# Replacements in an antibody Fv against an IraD/Gp25-like protein

The starting design was an antibody Fv, modelled with its heavy chain across the target's strands and its light chain against a helix and nearby loops. The target was an IraD/Gp25-like domain-containing protein from Trinickia, possibly just one domain of it. All structures and binding outcomes here were predicted by computation, not measured.

Target sequence: MLVDNDFLGRGWSFPIGLSTSGRLRWSTGEEKIRQSILIILRTVPGERVLMPTFGCRLGELVFAPDSNATRALAQAYVNEALRLWEPRIEPPAVTVDVDPKAPNVLQIAIDYVVRTTNRAGNLVYPFYLK

Starting design: VH: QVQLVQSGAEVKKPGESVKVSCKASGYDSSSPLIHWVRQAPGQGLEWMGWINLERGNKQYNEKFKGRVTITADKSTSTAYMELSSLRSEDTAVYYCARGLNVLLYWGQGTTVTVSS VL: DIQMTQSPSSLSASVGDRVTITCKASQNIYYYLAWYQQKPGKAPKLLISSASDLQSGVPSRFSGSGSGTDFTLTISSLQPEDFATYFCQQYVTQFVTFGQGTKVEIK

Co-folded model of the target and the binder:
Amino acid sequence: MLVDNDFLGRGWSFPIGLSTSGRLRWSTGEEKIRQSILIILRTVPGERVLMPTFGCRLGELVFAPDSNATRALAQAYVNEALRLWEPRIEPPAVTVDVDPKAPNVLQIAIDYVVRTTNRAGNLVYPFYLK
Amino acid sequence: QVQLVQSGAEVKKPGESVKVSCKASGYDSSSPLIHWVRQAPGQGLEWMGWINLERGNKQYNEKFKGRVTITADKSTSTAYMELSSLRSEDTAVYYCARGLNVLLYWGQGTTVTVSS
Amino acid sequence: DIQMTQSPSSLSASVGDRVTITCKASQNIYYYLAWYQQKPGKAPKLLISSASDLQSGVPSRFSGSGSGTDFTLTISSLQPEDFATYFCQQYVTQFVTFGQGTKVEIK
Repeated sequence: MLVDNDFLGRGWSFPIGLSTSGRLRWSTGEEKIRQSILIILRTVPGERVLMPTFGCRLGELVFAPDSNATRALAQAYVNEALRLWEPRIEPPAVTVDVDPKAPNVLQIAIDYVVRTTNRAGNLVYPFYLK
Repeated sequence: QVQLVQSGAEVKKPGESVKVSCKASGYDSSSPLIHWVRQAPGQGLEWMGWINLERGNKQYNEKFKGRVTITADKSTSTAYMELSSLRSEDTAVYYCARGLNVLLYWGQGTTVTVSS
Repeated sequence: DIQMTQSPSSLSASVGDRVTITCKASQNIYYYLAWYQQKPGKAPKLLISSASDLQSGVPSRFSGSGSGTDFTLTISSLQPEDFATYFCQQYVTQFVTFGQGTKVEIK
């Protein structure tokens, strides 16, 4: 039997948001997966003492120019991180675009499927270049 | 039940463009993506790219980037693949397929013949 | 890019034979491998996902095994309707690649 991250998320969720009723938080396993994806993408490898490889290498790109090479690396880093650290989804489809109005922001679109329910999910993660 | 219906066969000359359509019907909560895969006579399968019908984001195979344009019309649930600057080696059956990781549902295929 | 190499390119076998087709990835794809069957004039049909997970409606004589870089599709007792070309596909990345195919001919 595998330990479910959902158990750890009830009283320990980050970001803290819908804690007025643990019942609602508990029943939204898909929301737990979205939160997990966000945490993985925000976490720099080495940042967690007990899990030093946990996270995503996106931070290596913070000073990179917006180029096709940078976008390809961002896509690869996100795919790698989610494959390693979010086992509840199939390997996601990741696209990286730039909003012309905000050229310093990589808009990272992530399309995924939850393995146990076979339901599609998606999110867009903004990554800011300096 | 998911169904993918493609436009009919095309005969083209070198240098022209072809646009193949793929109309998706039926409910499928598991996959937002339409892939394009081609197969030259007697050859294997070659992935060309995908588009998300709902969101419009897309990915191309680098081999075809610059010659292929994949688009979608959300109101009709139809994906399109346009291949420009056709050559004789582009003669193939062009399939659309639906799935995120694996290609579970396939269209019937569209034969494109490029001859001088 | 991840290259997928199938072996053999073709084979002939009799009804009832055990048939084995291999697929080798140029780098680790873990378990993210699918197998397809394609009959002449038809679109491919998904047989197996995740290296070994049989799709609903696929006969139990089909099985898949392997992980990492080396994968196998086995047909335990070949039937006349199994005359087809078989393709492997990796999906560890969103840049799909197929093996070149293995044609199975019934004697």

Numbering is sequential along each chain. Binder residues are labelled heavy or light, and all others belong to the target.

Heavy CDR2 lay over Ala93, Thr95, Asp111 and Asn122, while heavy Leu100 rested on the strand from Asp111 to Val113. Light Gln94 reached Gln75, Asn79, Ala93 and Val94, and light tyrosines met Arg83, Pro91 and Arg115.

## 1. Heavy S29N/N52A, light Y30M/F95P

Heavy Ser29 had a backbone hydrogen bond with Ala120, and heavy Asn52 bonded to Asp111. Light Tyr30 packed and hydrogen-bonded against Arg83, and light Phe95 rested on Gln75.

With these replacements, the predicted association deteriorated. Heavy Asn29 added contact with Arg119, but light Met30 kept only the packing, and heavy Ala52 and light Pro95 held nothing steadily. Heavy Asn57 and Gln59 also released Thr95 and Gln75. The lost hydrogen bonds probably outweighed the new packing.

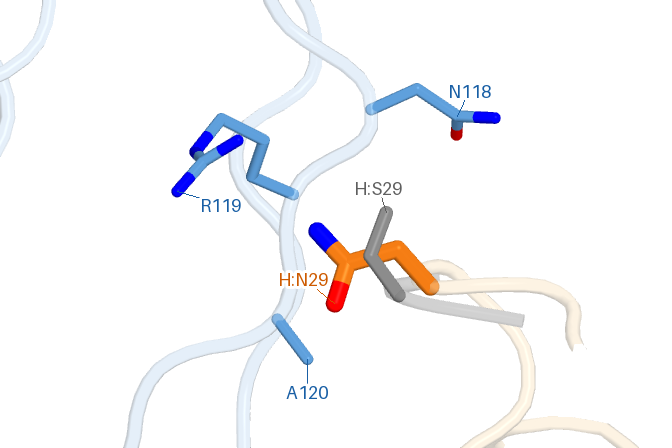
Heavy S29N beside Asn118, Arg119 and Ala120, with the old side chain gray, the new one orange and the target blue. Here and below, any dashes link polar atoms that lie close in one sampled model; the text counts only contacts that most of the models share.

## 2. Heavy L33A/L100I

Heavy Leu33 only grazed Ala93, whereas heavy Leu100 packed against Asp111, Tyr112 and Val113.

The pair was a large predicted setback, leaving no reliable pose. Isoleucine branches closer to the backbone and may have fitted the strand poorly, or alanine may have left a gap.

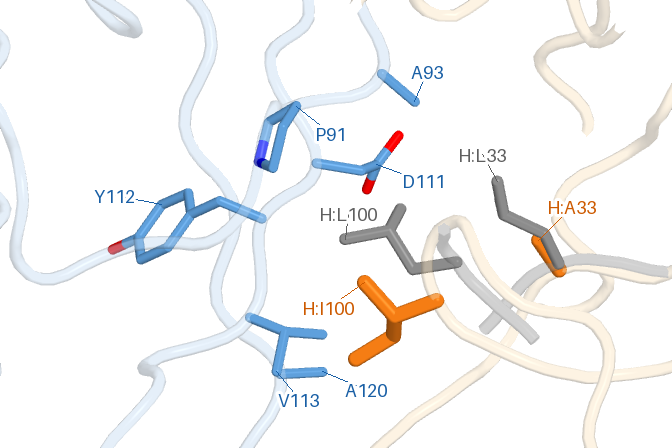
Heavy L33A/L100I overlaid on the parent's pose, near Ala93, Asp111, Tyr112 and Val113.

## 3. Light D53T

Light Asp53, in CDR2, had no lasting contact with the target.

With D53T adopted, the target was predicted to be held more tightly, and this variant became the parent sequence. Light Thr53 also stayed clear of the target, so contacts did not explain the gain.

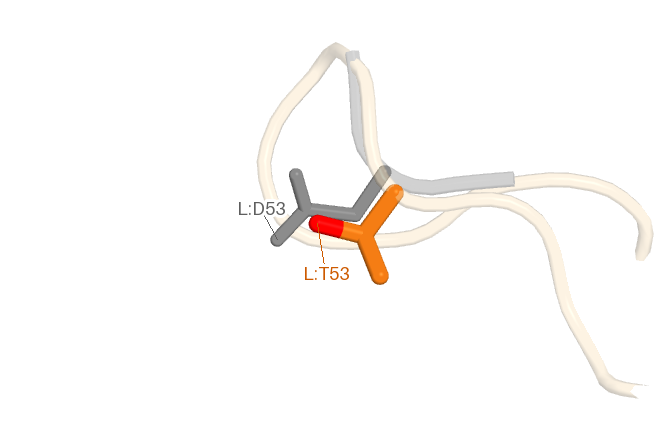
Light D53T, with no target residue near enough to draw.

## 4. Heavy L33H/N57L, light Y30M/F95L

Heavy Leu33 brushed Ala93, and heavy Asn57 hydrogen-bonded to Thr95 and Asp111. Light Tyr30 and Phe95 met Arg83 and Gln75, respectively.

The modelled association deteriorated sharply, and the Fv could not be placed with confidence. Leucine cannot form the side-chain bonds of heavy Asn57, one plausible cause among four changes.

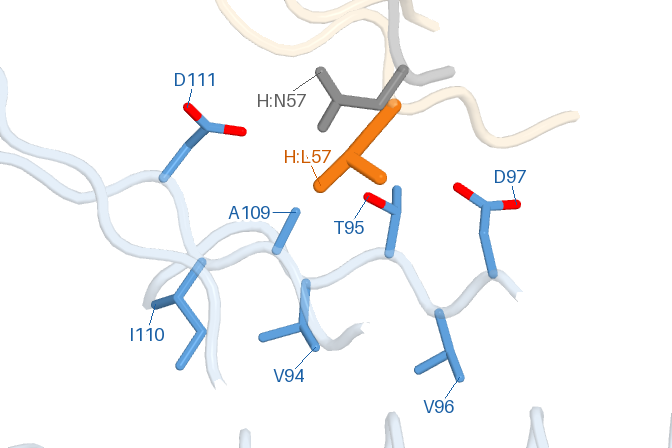
Heavy N57L overlaid on the parent's pose, near Thr95, Ala109 and Asp111.

## 5. Heavy S29F/S30T/L100A, light Y30E

Heavy Ser29 and Ser30 met Ala120 and Asn118, heavy Leu100 covered Asp111 to Val113, and light Tyr30 lay against Arg83.

In sum, the prediction was a setback. Heavy Phe29 added packing on Arg119, heavy Thr30 stayed on Asn118, and light Glu30 formed a salt bridge with Arg83. Heavy Ala100, however, scarcely reached Val113, and that lost packing was the likeliest cost.

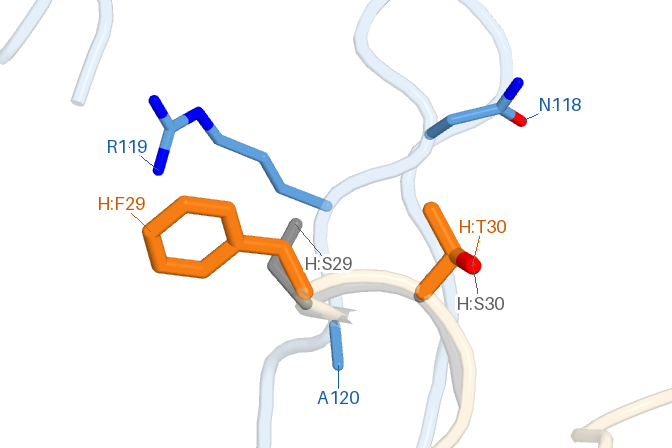
Heavy S29F/S30T beside Asn118, Arg119 and Ala120.

## 6. Heavy N52H/K58S

Heavy Asn52 hydrogen-bonded to Asp111, and heavy Lys58 skimmed Thr95.

This variant was expected to hold the target more weakly. Heavy Ser58 still skimmed Thr95, heavy His52 both bonded to and packed on Asp111, and heavy Arg55 gained a salt bridge there. Heavy Leu100 lost its own contact with Asp111, so the bulkier ring may have disturbed neighboring packing.

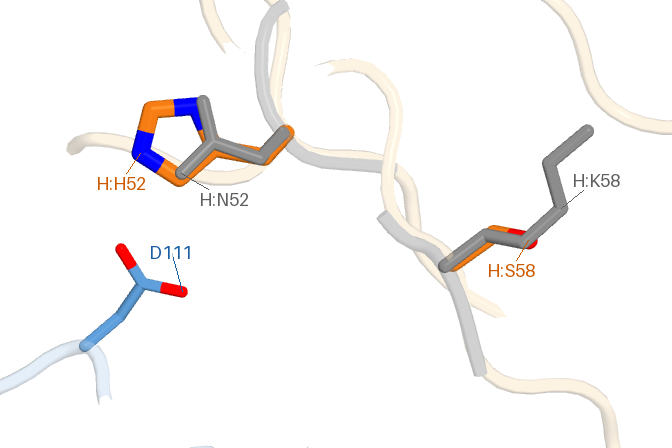
Heavy N52H/K58S with Asp111.

## 7. Light V96S

Light Val96, in CDR3, made no steady contact with the target.

With V96S, the predicted association held about level, and the parent sequence was kept. Serine made no steady contact either, which probably explained the tolerance.

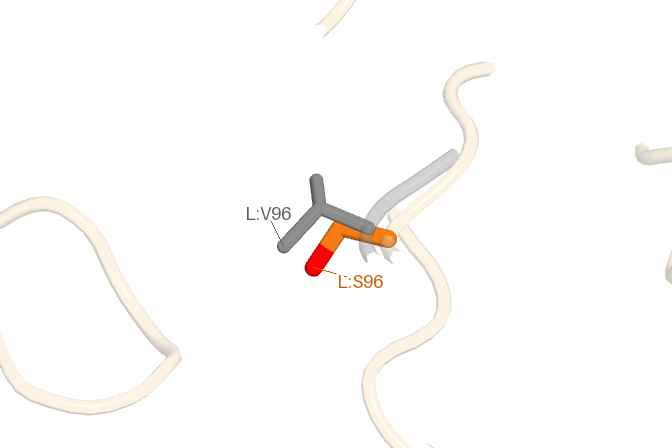
Light V96S, with no target residue within drawing range.

## 8. Heavy S29F/L33G, light Y31F/Y32R

Heavy Ser29 bonded to Ala120, and heavy Leu33 grazed Ala93. In this parent, light Tyr31 and Tyr32 both hydrogen-bonded to Arg115, the latter also packing on Arg83 and Pro91.

The computed result was a severe setback, without a dependable pose. Light Arg32 may have been repelled by the two target arginines, though heavy Gly33 could also have loosened its loop.

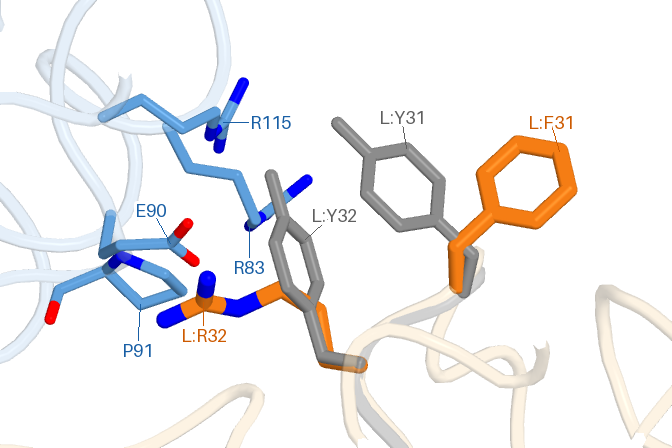
Light Y31F/Y32R overlaid on the parent's pose, near Arg83, Pro91 and Arg115.

## 9. Heavy R55S/N57H/L100H, light Q94W

Heavy Arg55 packed on Asn122, heavy Asn57 bonded to Thr95 and Asp111, and heavy Leu100 covered Asp111 to Val113. Light Gln94 hydrogen-bonded to Asn79 and the Val94 backbone.

The target was predicted to be held far more weakly, and no convincing pose emerged. Three well-connected side chains had become rings, which probably did not suit their sites.

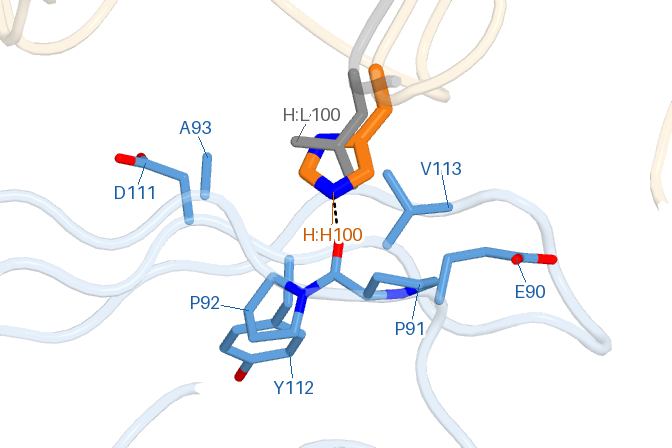
Heavy L100H near Pro91, Asp111, Tyr112 and Val113.

## 10. Heavy S30E/P32R/L100F, light Y32F

Heavy Ser30 touched Asn118, heavy Pro32 brushed Ala120, and heavy Leu100 lay along Asp111 to Val113. Light Tyr32 met Arg83, Pro91 and Arg115.

Predicted association fell steeply, and the placement became uncertain. Light Phe32 lacked the hydroxyl for bonding to Arg115, and heavy Phe100 may have been too bulky, but neither was tested alone.

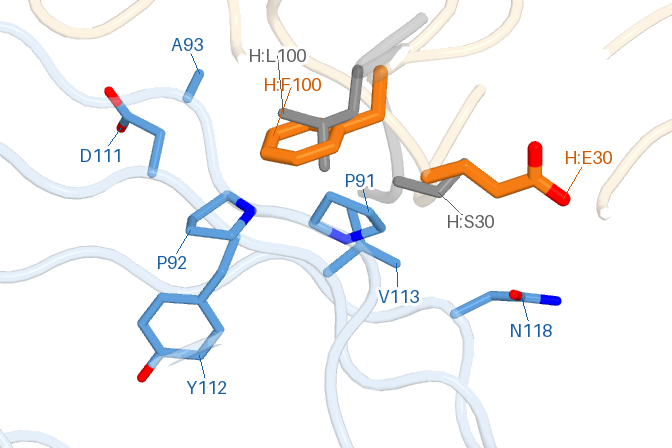
Heavy S30E/L100F near Asp111, Tyr112, Val113 and Asn118.

## 11. Heavy R55V, light Y32G/Y91F/Q94W

Heavy Arg55 rested on Asn122. Light Tyr32 and Tyr91 both packed on Pro91, and light Gln94 linked Asn79 with Val94.

This set was another large modelled setback, with no trustworthy pose. Glycine removed a ring from beside Pro91, and tryptophan could not reproduce glutamine's paired donor and acceptor, so either may have contributed.

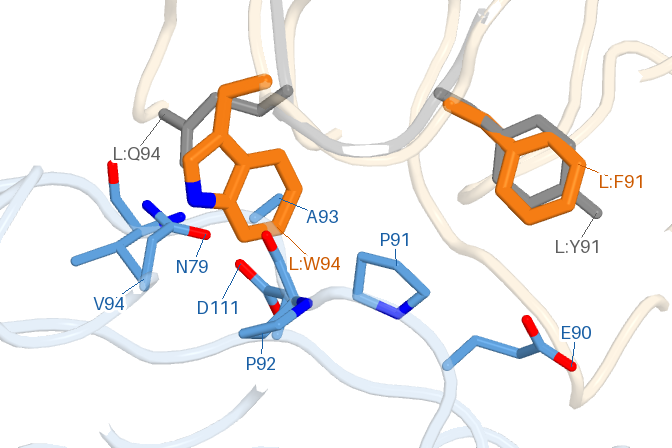
Light Y91F/Q94W overlaid on the parent's pose, near Asn79, Pro91 and Val94.

## 12. Heavy S29F/V102L/L104E, light Y31S

Heavy Ser29 bonded to Ala120, and light Tyr31 to Arg115. Heavy Val102 and Leu104 had no steady target contacts.

The target was expected to be held more tightly, and this variant became the parent sequence. Heavy Phe29 packed on Arg119 while keeping the backbone bond, heavy Glu104 just reached Asn118, and heavy Leu102 stayed clear. Light Ser31 gave up Arg115, but light Tyr32 now packed against it. Extra packing on both arginines may have helped, although no replacement could be credited alone.

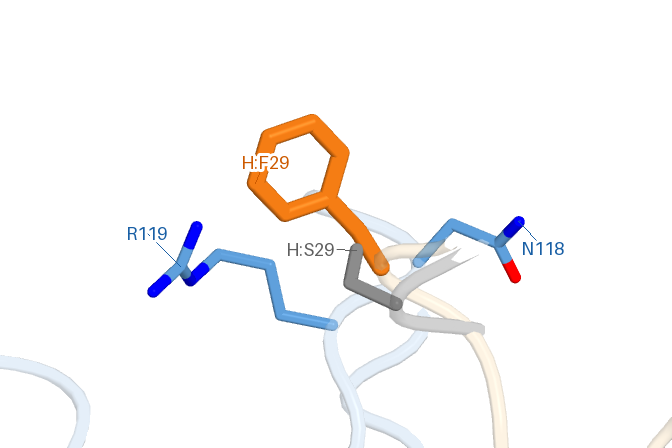
Heavy S29F beside Asn118 and Arg119.

## 13. Light Y32I

Light Tyr32 packed on Pro91 and Arg115 and hydrogen-bonded to the latter.

With Y32I, the computed association deteriorated greatly, leaving no credible pose. This single change suggested that the site needed tyrosine's flat ring and hydroxyl, consistent with the setbacks in variants carrying arginine, phenylalanine or glycine there.

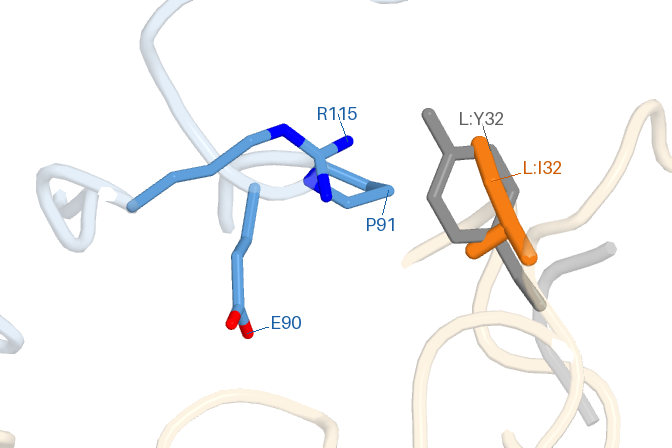
Light Y32I near Glu90, Pro91 and Arg115.

## 14. Heavy F29D, light Y30E

Heavy Phe29 packed on Arg119 and bonded to the Ala120 backbone. Light Tyr30 packed and hydrogen-bonded against Arg83.

The pair was a predicted improvement and became the parent sequence. Heavy Asp29 kept both contacts and added a salt bridge to Arg119, while light Glu30 formed one with Arg83. Heavy Leu33 and light Val92 gained packing on Asp111 and Arg83. Charge pairing was the likely benefit; in variant 5, the shortening of heavy Leu100 may have masked any gain from light Y30E.

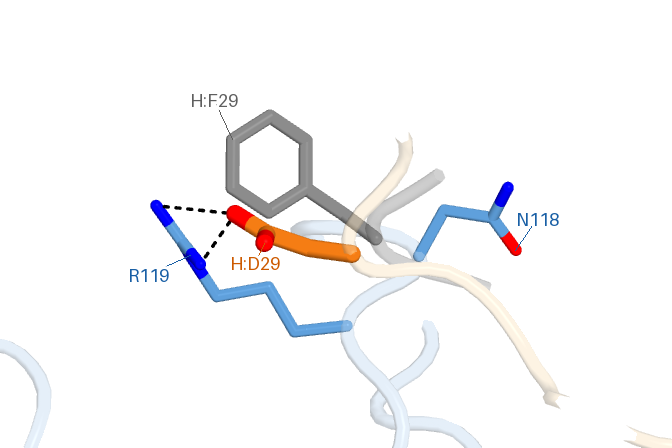
Heavy F29D beside Asn118 and Arg119.

## 15. Heavy D29N/L33S/N57D, light E30L

Heavy Asp29 and light Glu30 paired with Arg119 and Arg83. Heavy Leu33 packed on Asp111, and heavy Asn57 bonded to Thr95 and Asp111.

The modelled hold was far weaker, with no well-defined pose. Both salt-bridging charges were gone and heavy Asp57 would have faced the like-charged Asp111, all plausible penalties.

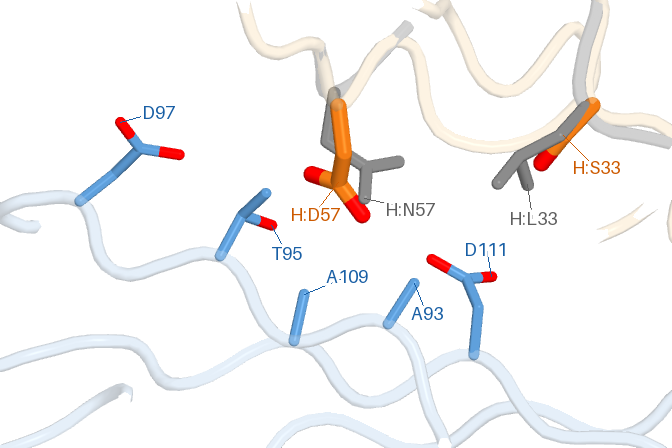
Heavy L33S/N57D overlaid on the parent's pose, near Ala93, Thr95 and Asp111.

## 16. Heavy S31E

Heavy Ser31 lightly touched Val113 and Ala120.

With S31E, the predicted association deteriorated. Heavy Glu31 found no steady partner, and heavy Asp29 lost its packing on Arg119. A longer, charged side chain beside these nonpolar residues may have shifted the loop.

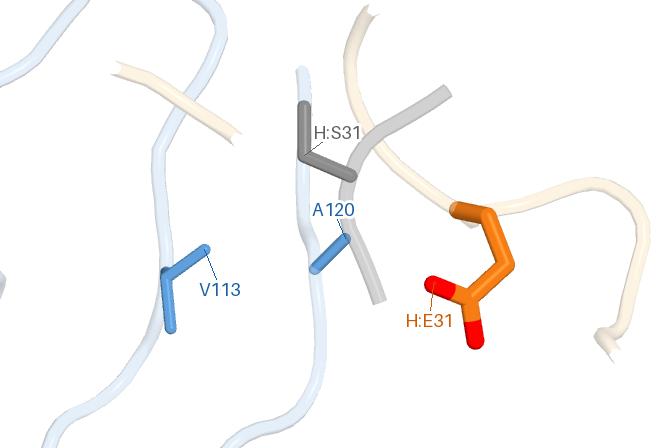
Heavy S31E beside Val113 and Ala120.

## What the predictions favored

Variant 14 was the best design, carrying heavy S29D/V102L/L104E and light Y30E/Y31S/D53T. It was predicted to bind far better than the start, with a confidently modelled interface.

Final design: VH: QVQLVQSGAEVKKPGESVKVSCKASGYDDSSPLIHWVRQAPGQGLEWMGWINLERGNKQYNEKFKGRVTITADKSTSTAYMELSSLRSEDTAVYYCARGLNLLEYWGQGTTVTVSS VL: DIQMTQSPSSLSASVGDRVTITCKASQNIESYLAWYQQKPGKAPKLLISSASTLQSGVPSRFSGSGSGTDFTLTISSLQPEDFATYFCQQYVTQFVTFGQGTKVEIK

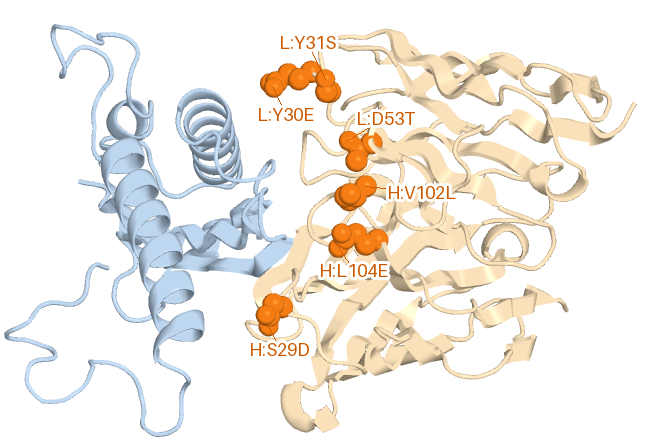
The final complex, with the target pale blue, the binder pale orange and side chains that differ from the start as orange spheres.

The predictions favored acidic side chains at heavy 29 and light 30, paired with Arg119 and Arg83, and a tyrosine at light 32 against Pro91 and Arg115. Along the strands, they favored leucines at heavy 33 and 100 and compact amides at heavy 52 and 57 for bonding to Asp111 and Thr95. Light Gln94 bridged helix and strand, supported by heavy Trp50 over Ala93 and Thr95 and light Phe95 on Gln75. Heavy Glu104 added a hydrogen bond to Asn118.

The predictions argued against losing light Tyr32 or placing glutamate at heavy 31. Every variant that altered heavy 33, 52, 57 or 100, or light 94, also fared worse, although those replacements always came with others, so their individual importance remained an inference.